# Fitting a nanobody to a helical face of a YdhG-like protein

A surface that mixes charged and nonpolar groups poses a chemical problem: a binder must cover the hydrocarbon without stranding charges or backbone groups away from water. The target here, a YdhG-like domain-containing protein from Alphaproteobacteria, presented such a surface across its helices and an adjoining loop.

Target sequence: MGKSQTVEEFLSALSHRRIDDIRALRRILLGVDPGVSERIKWNAPSFCWAGDDRITMRLHPGDRLELILHRGVKTKDASTFRFVDPTGRIEWAAPDRGVVRINDPEADIEELVALAKAWFAATA

Starting nanobody: EVQLVESGGGLVQAGESLRLSCAASGSISRALQAGWYRQPPGKQREGVAAITLGGTLVYAESVKGRFAISKANAKNTVYLQMNSLRPEDTAVYYCKVIRLRGEYWGQGTQVTVSS

Predicted complex (target, then binder):
């Protein structure tokens, strides 16, 4: 119980009905590129690209499983930010902050990879 | 379950080329990783080259510029083109495929590079 928690330590302690889907989703996101790293941020697994958090899981309340597409903690100017959604599945909360609901990560593996690659590239 | 069968190994002289193939009994298009490992005589198995789920190519430093990994999803086959071979490349070469719900290894193919 140190101050810093690995994603594996977090998941091992997590009580969540969809834990198997969460672990599958984690493997998919890490598999996109060796430059993707992971950490715990905002009490959830967060996937980093180019030195900052870009895709973070939302696991609460209940059995929620979503990906938050974002540009990190600090608010950035989004007036010229443009993103062509390769999946059509993003529910936008802001021009540069979106939510994707995860139903079956294994069934959606190609779509999720395409989305993550595009988001990492657009926000690098 | 996926079965992997390597081929293309053999005895060659230093400076020559070989192309290894790894035929999979199932789809490799959704593999988290597909790649090649090798075990030199008297040494532990080591990674050689891999293709990630996102299509990134990863190489061991000792083979960069000489080896090229590729895959043909339609043929369920992973390739390793090995150029400018050196005696230290002598090893049993193994194909490995990581899927979301399993890791699979081939039985290996011997590559021997004489000086």
């Amino acid at each position: 119980m140190g101050k810093s928690q690995t994603v594996e330590e977090f998941l091992s302690a997590l009580s969540h009905r969809r834990i198997d889907d969460i672990r599958a989703l984690r493997r998919i996101l890490l598999g996109v590129d060796p430059g993707v790293s992971e950490r715990i941020k905002w009490n959830a697994p967060s996937f980093c690209w180019a030195g900052d958090d870009r895709i973070t899981m939302r696991l609460h309340p209940g059995d929620r499983l979503e990906l938050i597409l974002h540009r990190g903690v600090k608010t950035k100017d989004a007036s010229t930010f443009r993103f062509v959604d390769p999946t059509g599945r993003i529910e936008w909360a802001a021009p540069d902050r979106g939510v994707v609901r995860i139903n079956d990560p294994e069934a959606d593996i190609e779509e999720l990879v395409a989305l993550a690659k595009a988001w990492f590239a657009a926000t690098a | 379950e996926v079965q992997l069968v390597e081929s293309g190994g053999g005895l060659v002289q230093a400076g020559e080329s070989l192309r290894l193939s790894c035929a999979a009994s199932g789809s490799i298009s959704r593999a988290l990783q597909a790649g090649w490992y090798r075990q030199p005589p008297g040494k532990q198995r080591e990674g050689v080259a891999a293709i990630t789920l996102g299509g990134t190519l990863v190489y061991a430093e000792s083979v960069k510029g000489r080896f090229a990994i590729s895959k043909a999803n339609a043929k369920n086959t992973v390739y390793l083109q090995m150029n400018s071979l050196r005696p230290e490349d002598t090893a049993v070469y193994y194909c490995k495929v990581i899927r979301l719900r399993g890791e699979y290894w081939g039985q290996g193919t011997q590559v021997t590079v004489s000086s």

All structures and binding effects described here were predicted by computation, and none was measured. Each candidate carried one swap, chosen by a script and made on the running best. Numbering is sequential along each chain and follows no antibody scheme.

In the starting model, the nanobody's CDR1 loop reached target R27, I109 and E110. CDR2 lay along the target from G31 to P34, while CDR3 met target A24, R27 and E106.

## 1. L32H

The CDR1 swap L32H was strongly disfavored by the calculation. Leucine had rested against target R27, whose long side chain offers hydrocarbon as well as charge. With histidine, no reliable binding arrangement emerged, so a poor fit of the flat, polar ring could only be inferred.

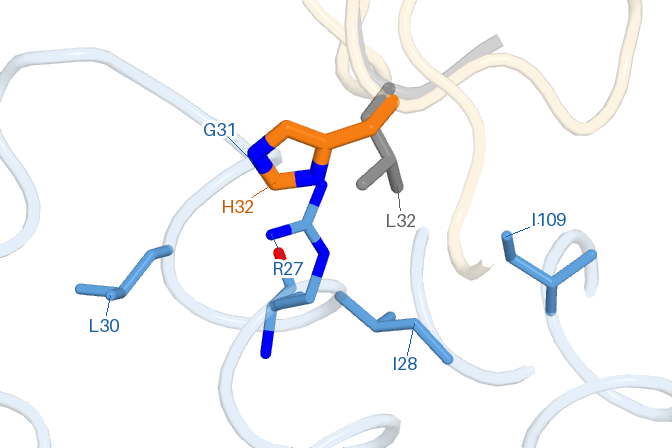
The L32H swap, with the old side chain in gray, the new one in orange, and target R27, I28, L30, G31 and I109 in blue. Here and below, any dashes link polar atoms that lie close in one sampled model; the discussion ignores those that don't recur across predictions.

## 2. T56F

In CDR2, T56F came out behind in the prediction. Both side chains lay against target D33 and P34, but only threonine could hydrogen-bond to D33. Binder S29 gained a hydrogen bond to target E110 as binder R30 lost its packing there, an exchange that apparently did not make up for the missing hydroxyl.

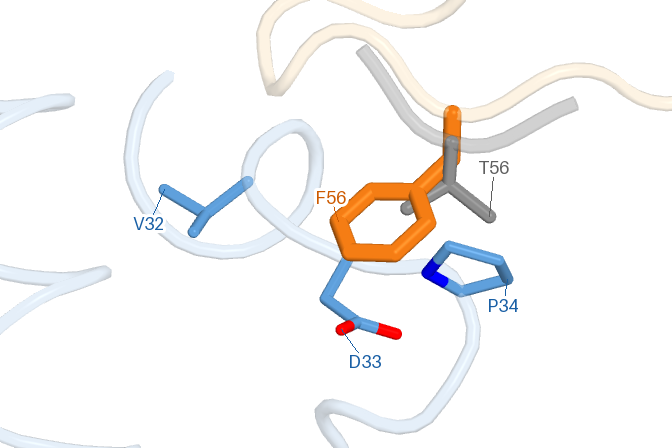
T56F beside target V32, D33 and P34.

## 3. L100N

The candidate with L100N in CDR3 was expected to be a weaker binder. Asparagine kept the backbone hydrogen bond to target R27 but gave up leucine's packing against target A24, R27 and E106. The nanobody shifted, and its R30 and L53 each lost a hydrogen bond. A small amide was probably a poor substitute for leucine's nonpolar surface.

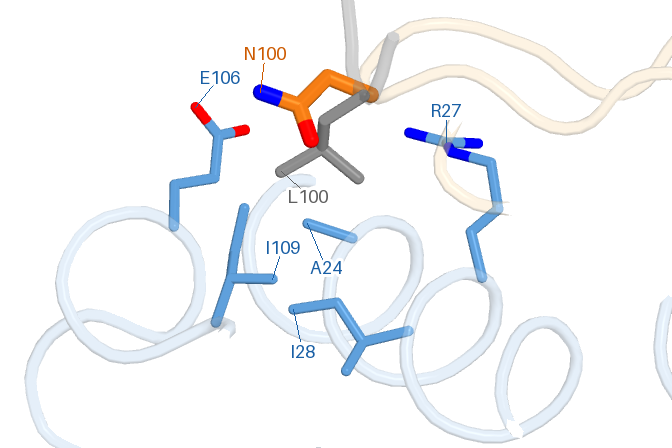
L100N among target A24, R27, I28, E106 and I109.

## 4. R30F

R30F, in CDR1, left the prediction about level and was not kept. Phenylalanine preserved the packing against target I109 and E110 while losing arginine's salt bridge to E110 and its hydrogen bond to the target E106 backbone. Those polar links may have offered little net benefit, as is common where water competes for them.

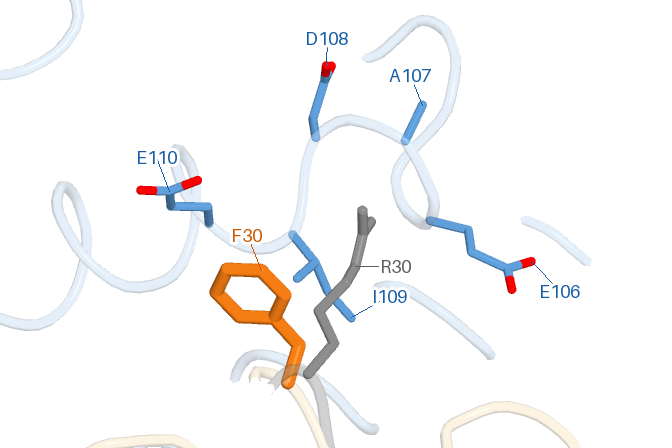
R30F next to target E106, I109 and E110.

## 5. R99E

The calculation neither favored nor disfavored R99E in CDR3. Either side chain only grazed target R27, which may be why reversing the charge mattered so little, although binder L53 and T56 lost some contacts. The starting design remained the running best.

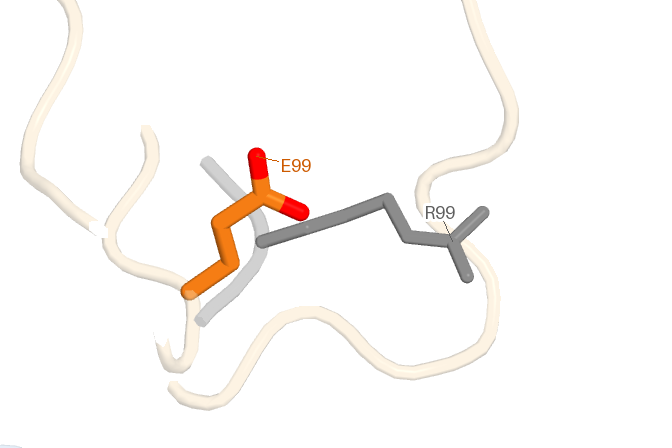
R99E, with no target residue near enough to be drawn.

## 6. T56R

T56R came out ahead in the prediction and became the running best. This CDR2 position released target D33 and P34, hydrogen-bonded to the target V32 backbone and lay against target K117, despite their like charges.

The nanobody also moved. Its Q33 gained a hydrogen bond to the target L30 backbone and packing against target G31, and its framework Y37 met target P34, while its R30 and L53 each lost a hydrogen bond. The benefit may have come from this reseating as a whole.

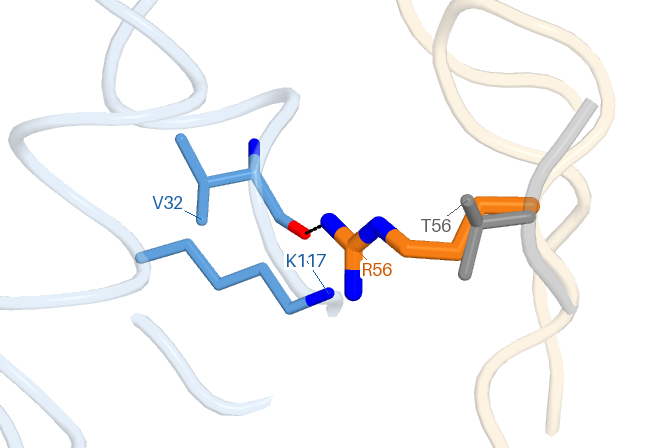
T56R near target V32 and K117, with the old binder laid onto the new pose.

## 7. I98W

With I98W in CDR3, the candidate fell far behind in the prediction. Isoleucine had fitted against target R27 and L30, whereas the tryptophan variant could not be placed with confidence. The much larger ring system plausibly found too little room against the helix.

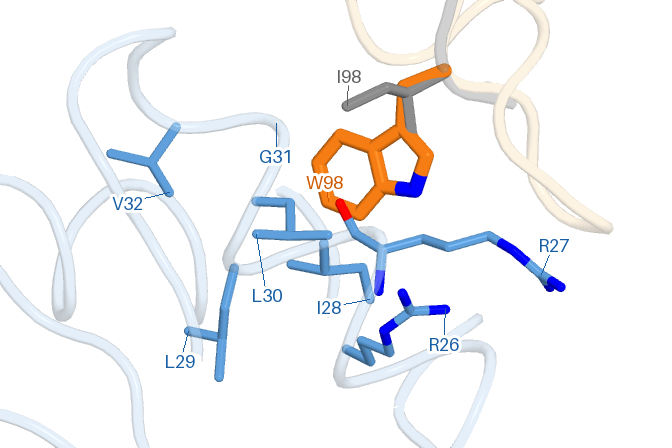
I98W laid onto the earlier design's pose, alongside target residues R26 through V32.

## 8. I98L

I98L was disfavored by the calculation. Leucine still touched target R27 and L30, but binder Q33 lost both its hydrogen bond to the L30 backbone and its contact with target G31. Moving a single branch in this side chain seemed enough to disturb a neighbor.

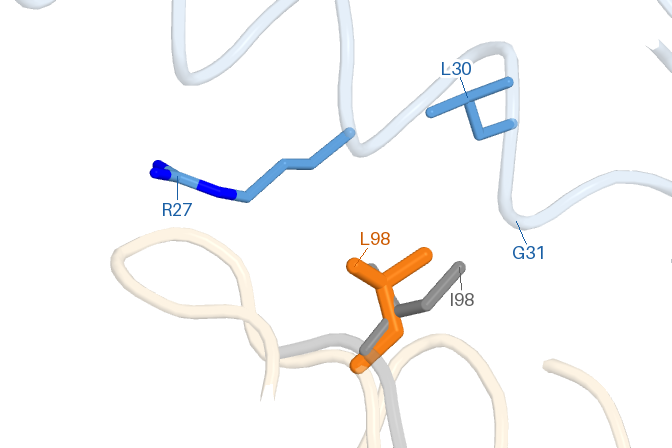
I98L facing target R27, L30 and G31.

## 9. L32I

A weaker binder was expected from L32I. In the running best, this CDR1 leucine contacted target R27 and I28; isoleucine met target I28 and G31 instead, and binder Q33 again lost its hydrogen bond. Since the two residues are isomers, shape was the likely cause.

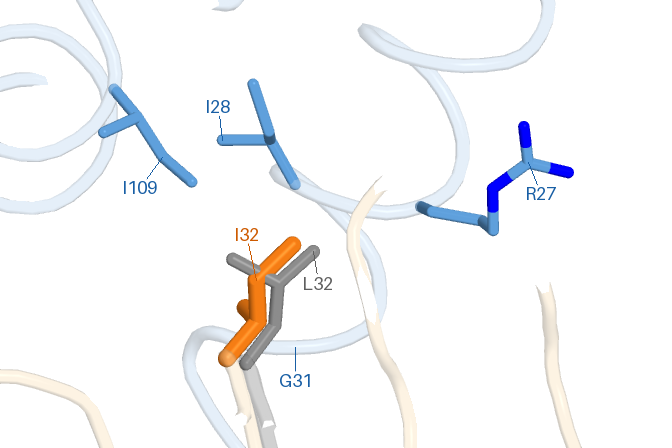
L32I with target R27, I28, G31 and I109.

## 10. I98Q

The calculation strongly disfavored I98Q. No dependable model of the complex remained to compare with isoleucine's packing against target R27 and L30. Together with the tryptophan and leucine results, this suggested that the position needed both nonpolar character and a particular outline.

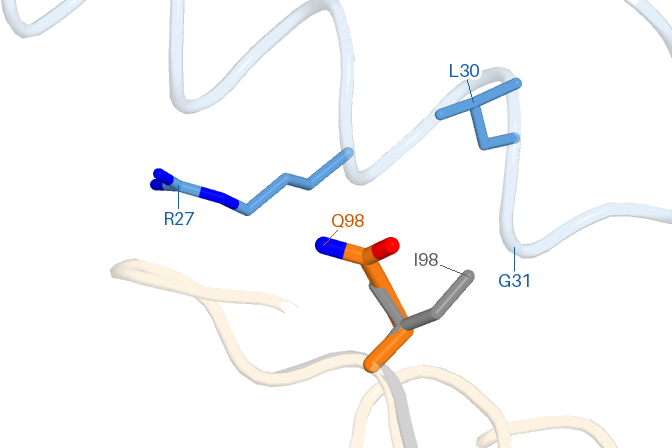
I98Q superimposed on the earlier design's pose, near target R27, L30 and G31.

## 11. A50Y

A50Y, in CDR2, came out behind in the prediction. Alanine had sat against target P34, yet the larger tyrosine hardly reached it, and the nanobody shifted. Binder R30 regained contacts, but binder L32 left target I28 and binder Q33 left target L30 and G31. The ring probably could not fit where a methyl group had.

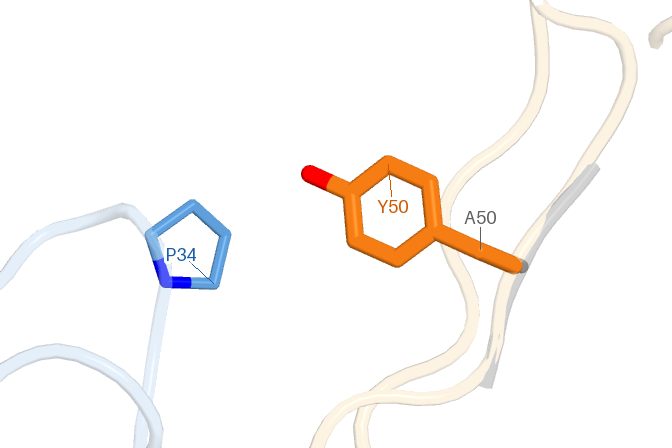
A50Y and target P34, with the old binder laid onto the new pose.

## 12. T52F

The CDR2 swap T52F was expected to weaken binding. Threonine had only brushed target G31 and V32, while phenylalanine pressed against target G31, D33 and P34. The nanobody moved, gaining contacts through its R30 and G54 but losing those of its Q33 and Y37. The added bulk appeared to displace more useful interactions than it created.

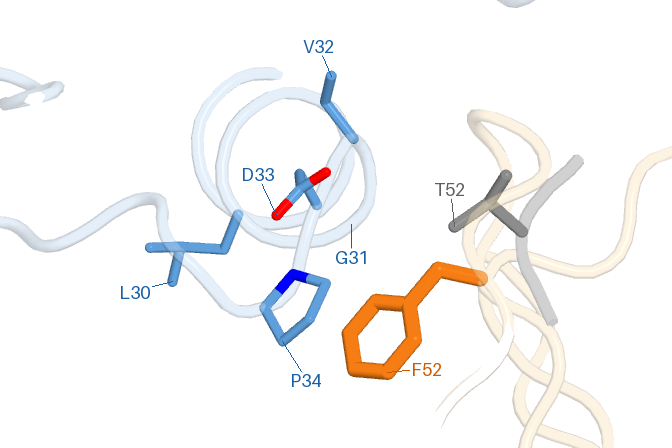
T52F along target residues L30 through P34.

## 13. Q33Y

Q33Y put the candidate far behind in the prediction. In CDR1, tyrosine kept the contact with target G31 and added one with target P34, but glutamine's hydrogen bond to the target L30 backbone disappeared. An amide can donate a hydrogen bond to a backbone carbonyl, and aromatic packing seemingly could not replace it.

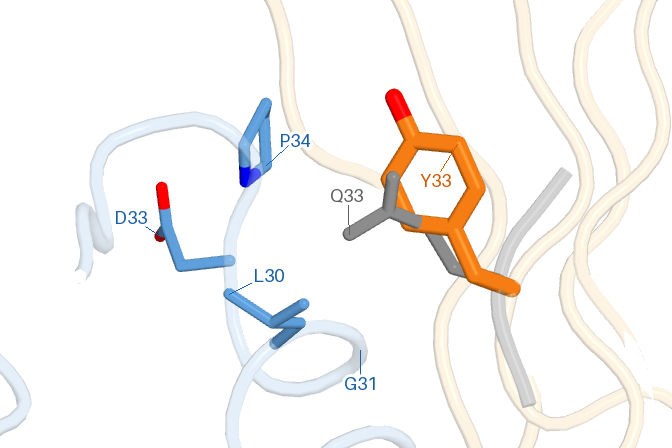
Q33Y beside target L30, G31, D33 and P34.

## 14. T52V

T52V was strongly favored by the calculation and joined T56R in the running best. Valine, like threonine, only skimmed target G31 and V32, and binder R56 lost its hydrogen bond to the V32 backbone, so the contacts did not explain the gain. One possibility is that exchanging a hydroxyl for a methyl avoided burying an unpaired polar group while preserving the shape.

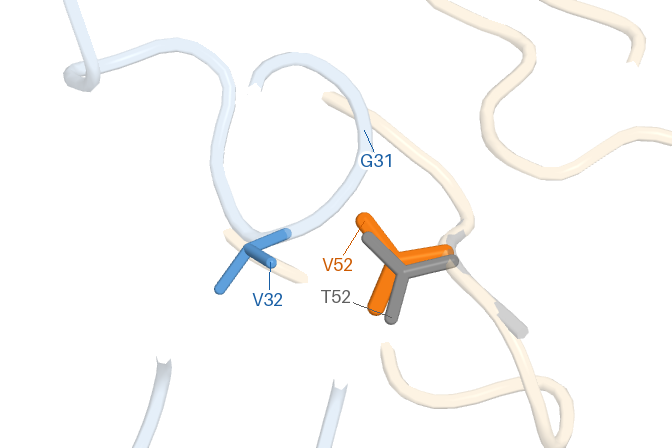
T52V next to target G31 and V32.

## 15. V58L

A much weaker binder was expected from V58L. The CDR2 valine had rested on target P34, and with leucine the calculation found no trustworthy placement. The longer side chain may have crowded the rigid proline.

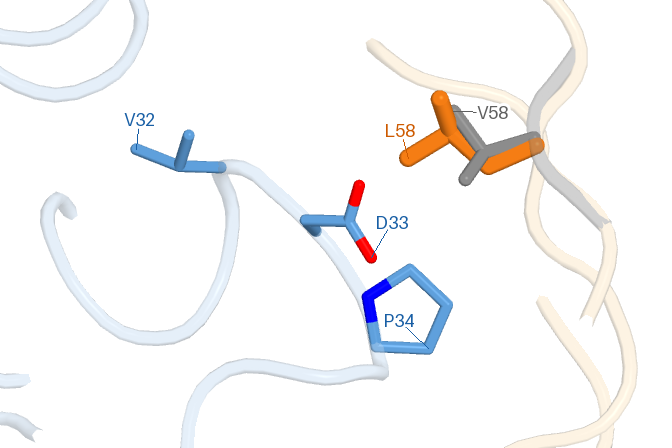
V58L laid onto the earlier design's pose, near target V32, D33 and P34.

## 16. L32V

L32V came out far behind in the prediction. Valine touched target G31 but lost leucine's contacts with target R27 and I28, and binder Q33 lost a contact with target P34. Gains at binder L53 and R56 did not compensate. Like isoleucine, valine branches close to the backbone, and it probably lacked the reach needed here.

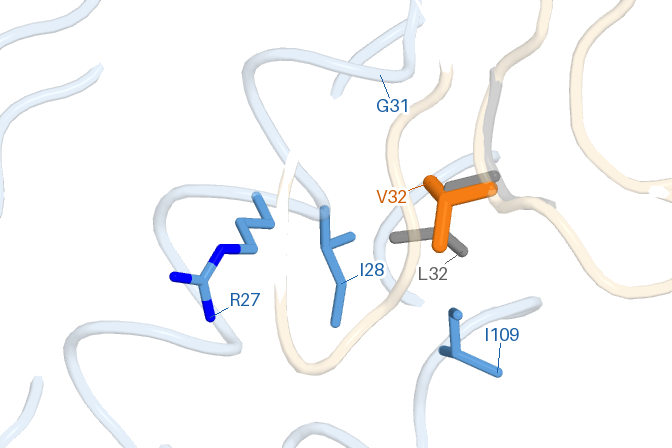
L32V among target R27, I28, G31 and I109.

## 17. L53A

The calculation disfavored L53A in CDR2. Leucine had covered target E110 and V113, whereas alanine scarcely reached V113. Although binder L32 and R56 picked up contacts, the loss of nonpolar cover on this helix likely mattered more.

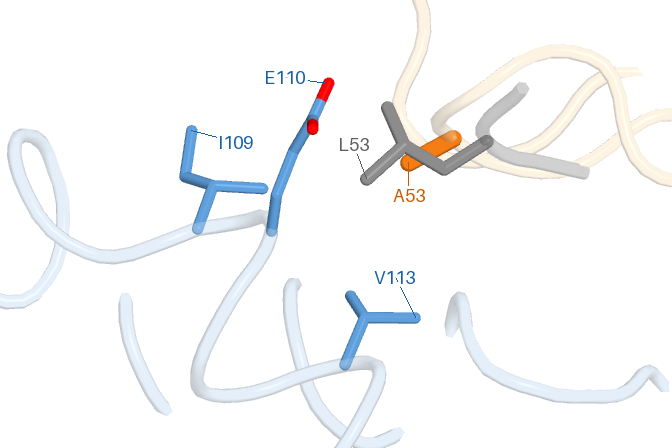
L53A opposite target I109, E110 and V113.

## 18. L100Y

The L100Y candidate was expected to be a weaker binder. Tyrosine retained leucine's packing against target A24, I28, E106 and I109 and the backbone hydrogen bond to target R27. It also touched target P105 and hydrogen-bonded to the E106 backbone. These contacts did not account for the decline, though strain or the cost of removing water from the hydroxyl might have contributed.

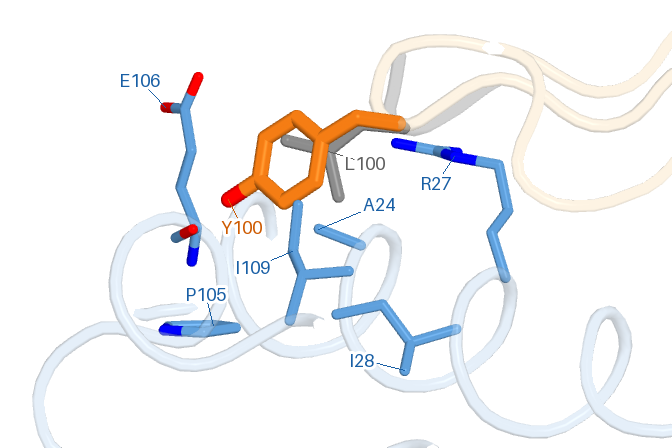
L100Y with target A24, R27, I28, P105, E106 and I109.

## 19. R56E

R56E came out ahead in the prediction and was carried forward. Arginine had held a positive charge beside target K117, and glutamate formed a salt bridge with that lysine instead. Turning repulsion into attraction plausibly outweighed the loss of binder Q33's contact with target P34.

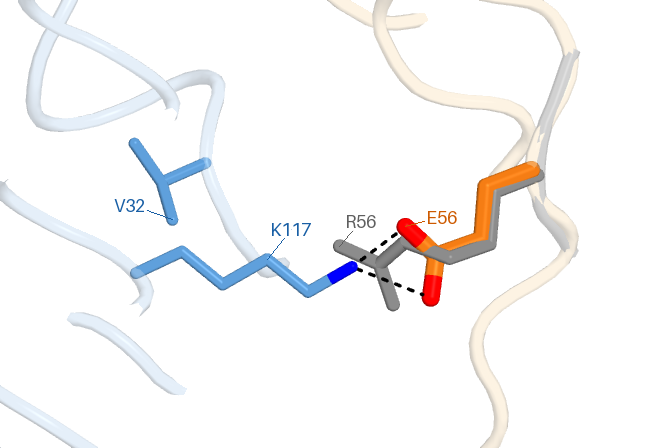
R56E near target V32 and K117.

## The resulting design

The best design overall was T52V/T56E, with position 56 having passed through arginine on the way. It was expected to be a much stronger binder than the starting nanobody, and its interface was predicted with confidence.

Final sequence: EVQLVESGGGLVQAGESLRLSCAASGSISRALQAGWYRQPPGKQREGVAAIVLGGELVYAESVKGRFAISKANAKNTVYLQMNSLRPEDTAVYYCKVIRLRGEYWGQGTQVTVSS

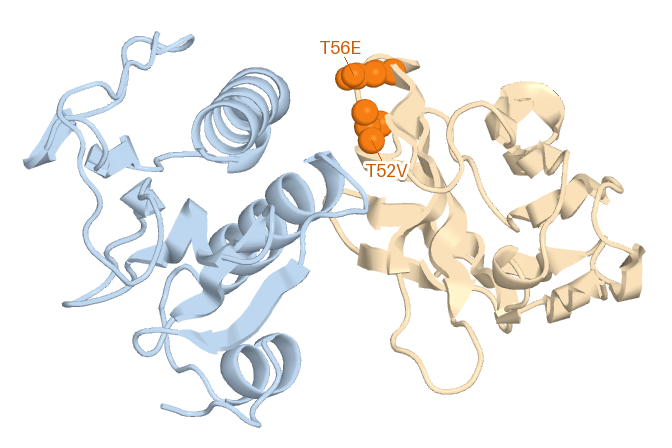
The whole final complex, with the target in pale blue, the binder in pale orange and the side chains that differ from the start as orange spheres.

## What the predictions favored at this site

Against the target's helices, the predictions favored aliphatic side chains of specific shape: binder L32 on target R27 and I28, binder I98 on target R27 and L30, binder L53 on target E110 and V113, and binder L100 among target A24, I28, E106 and I109. Near the target loop they favored compact nonpolar residues, namely binder A50, V52 and V58, with framework Y37 also resting on target P34.

The favored polar groups had definite partners. Binder Q33 hydrogen-bonded to the target backbone at L30 and G31, and binder E56 paired with target K117. The final model also held salt bridges from binder R101 to target E106 and from binder E103 to target R26, although no swap tested them. Binder positions 30 and 99 each tolerated the one change tried in the starting design.

The predictions argued against extra bulk at binder positions 50, 52, 58 and 98, against polar or reshaped replacements at 32, 98 and 100, against trimming L53, and against swaps that cost Q33 its hold on the target backbone. Added contact area was a poor guide, since no aromatic replacement came out ahead. The calculation favored keeping the close aliphatic fit and matching polarity and charge around it.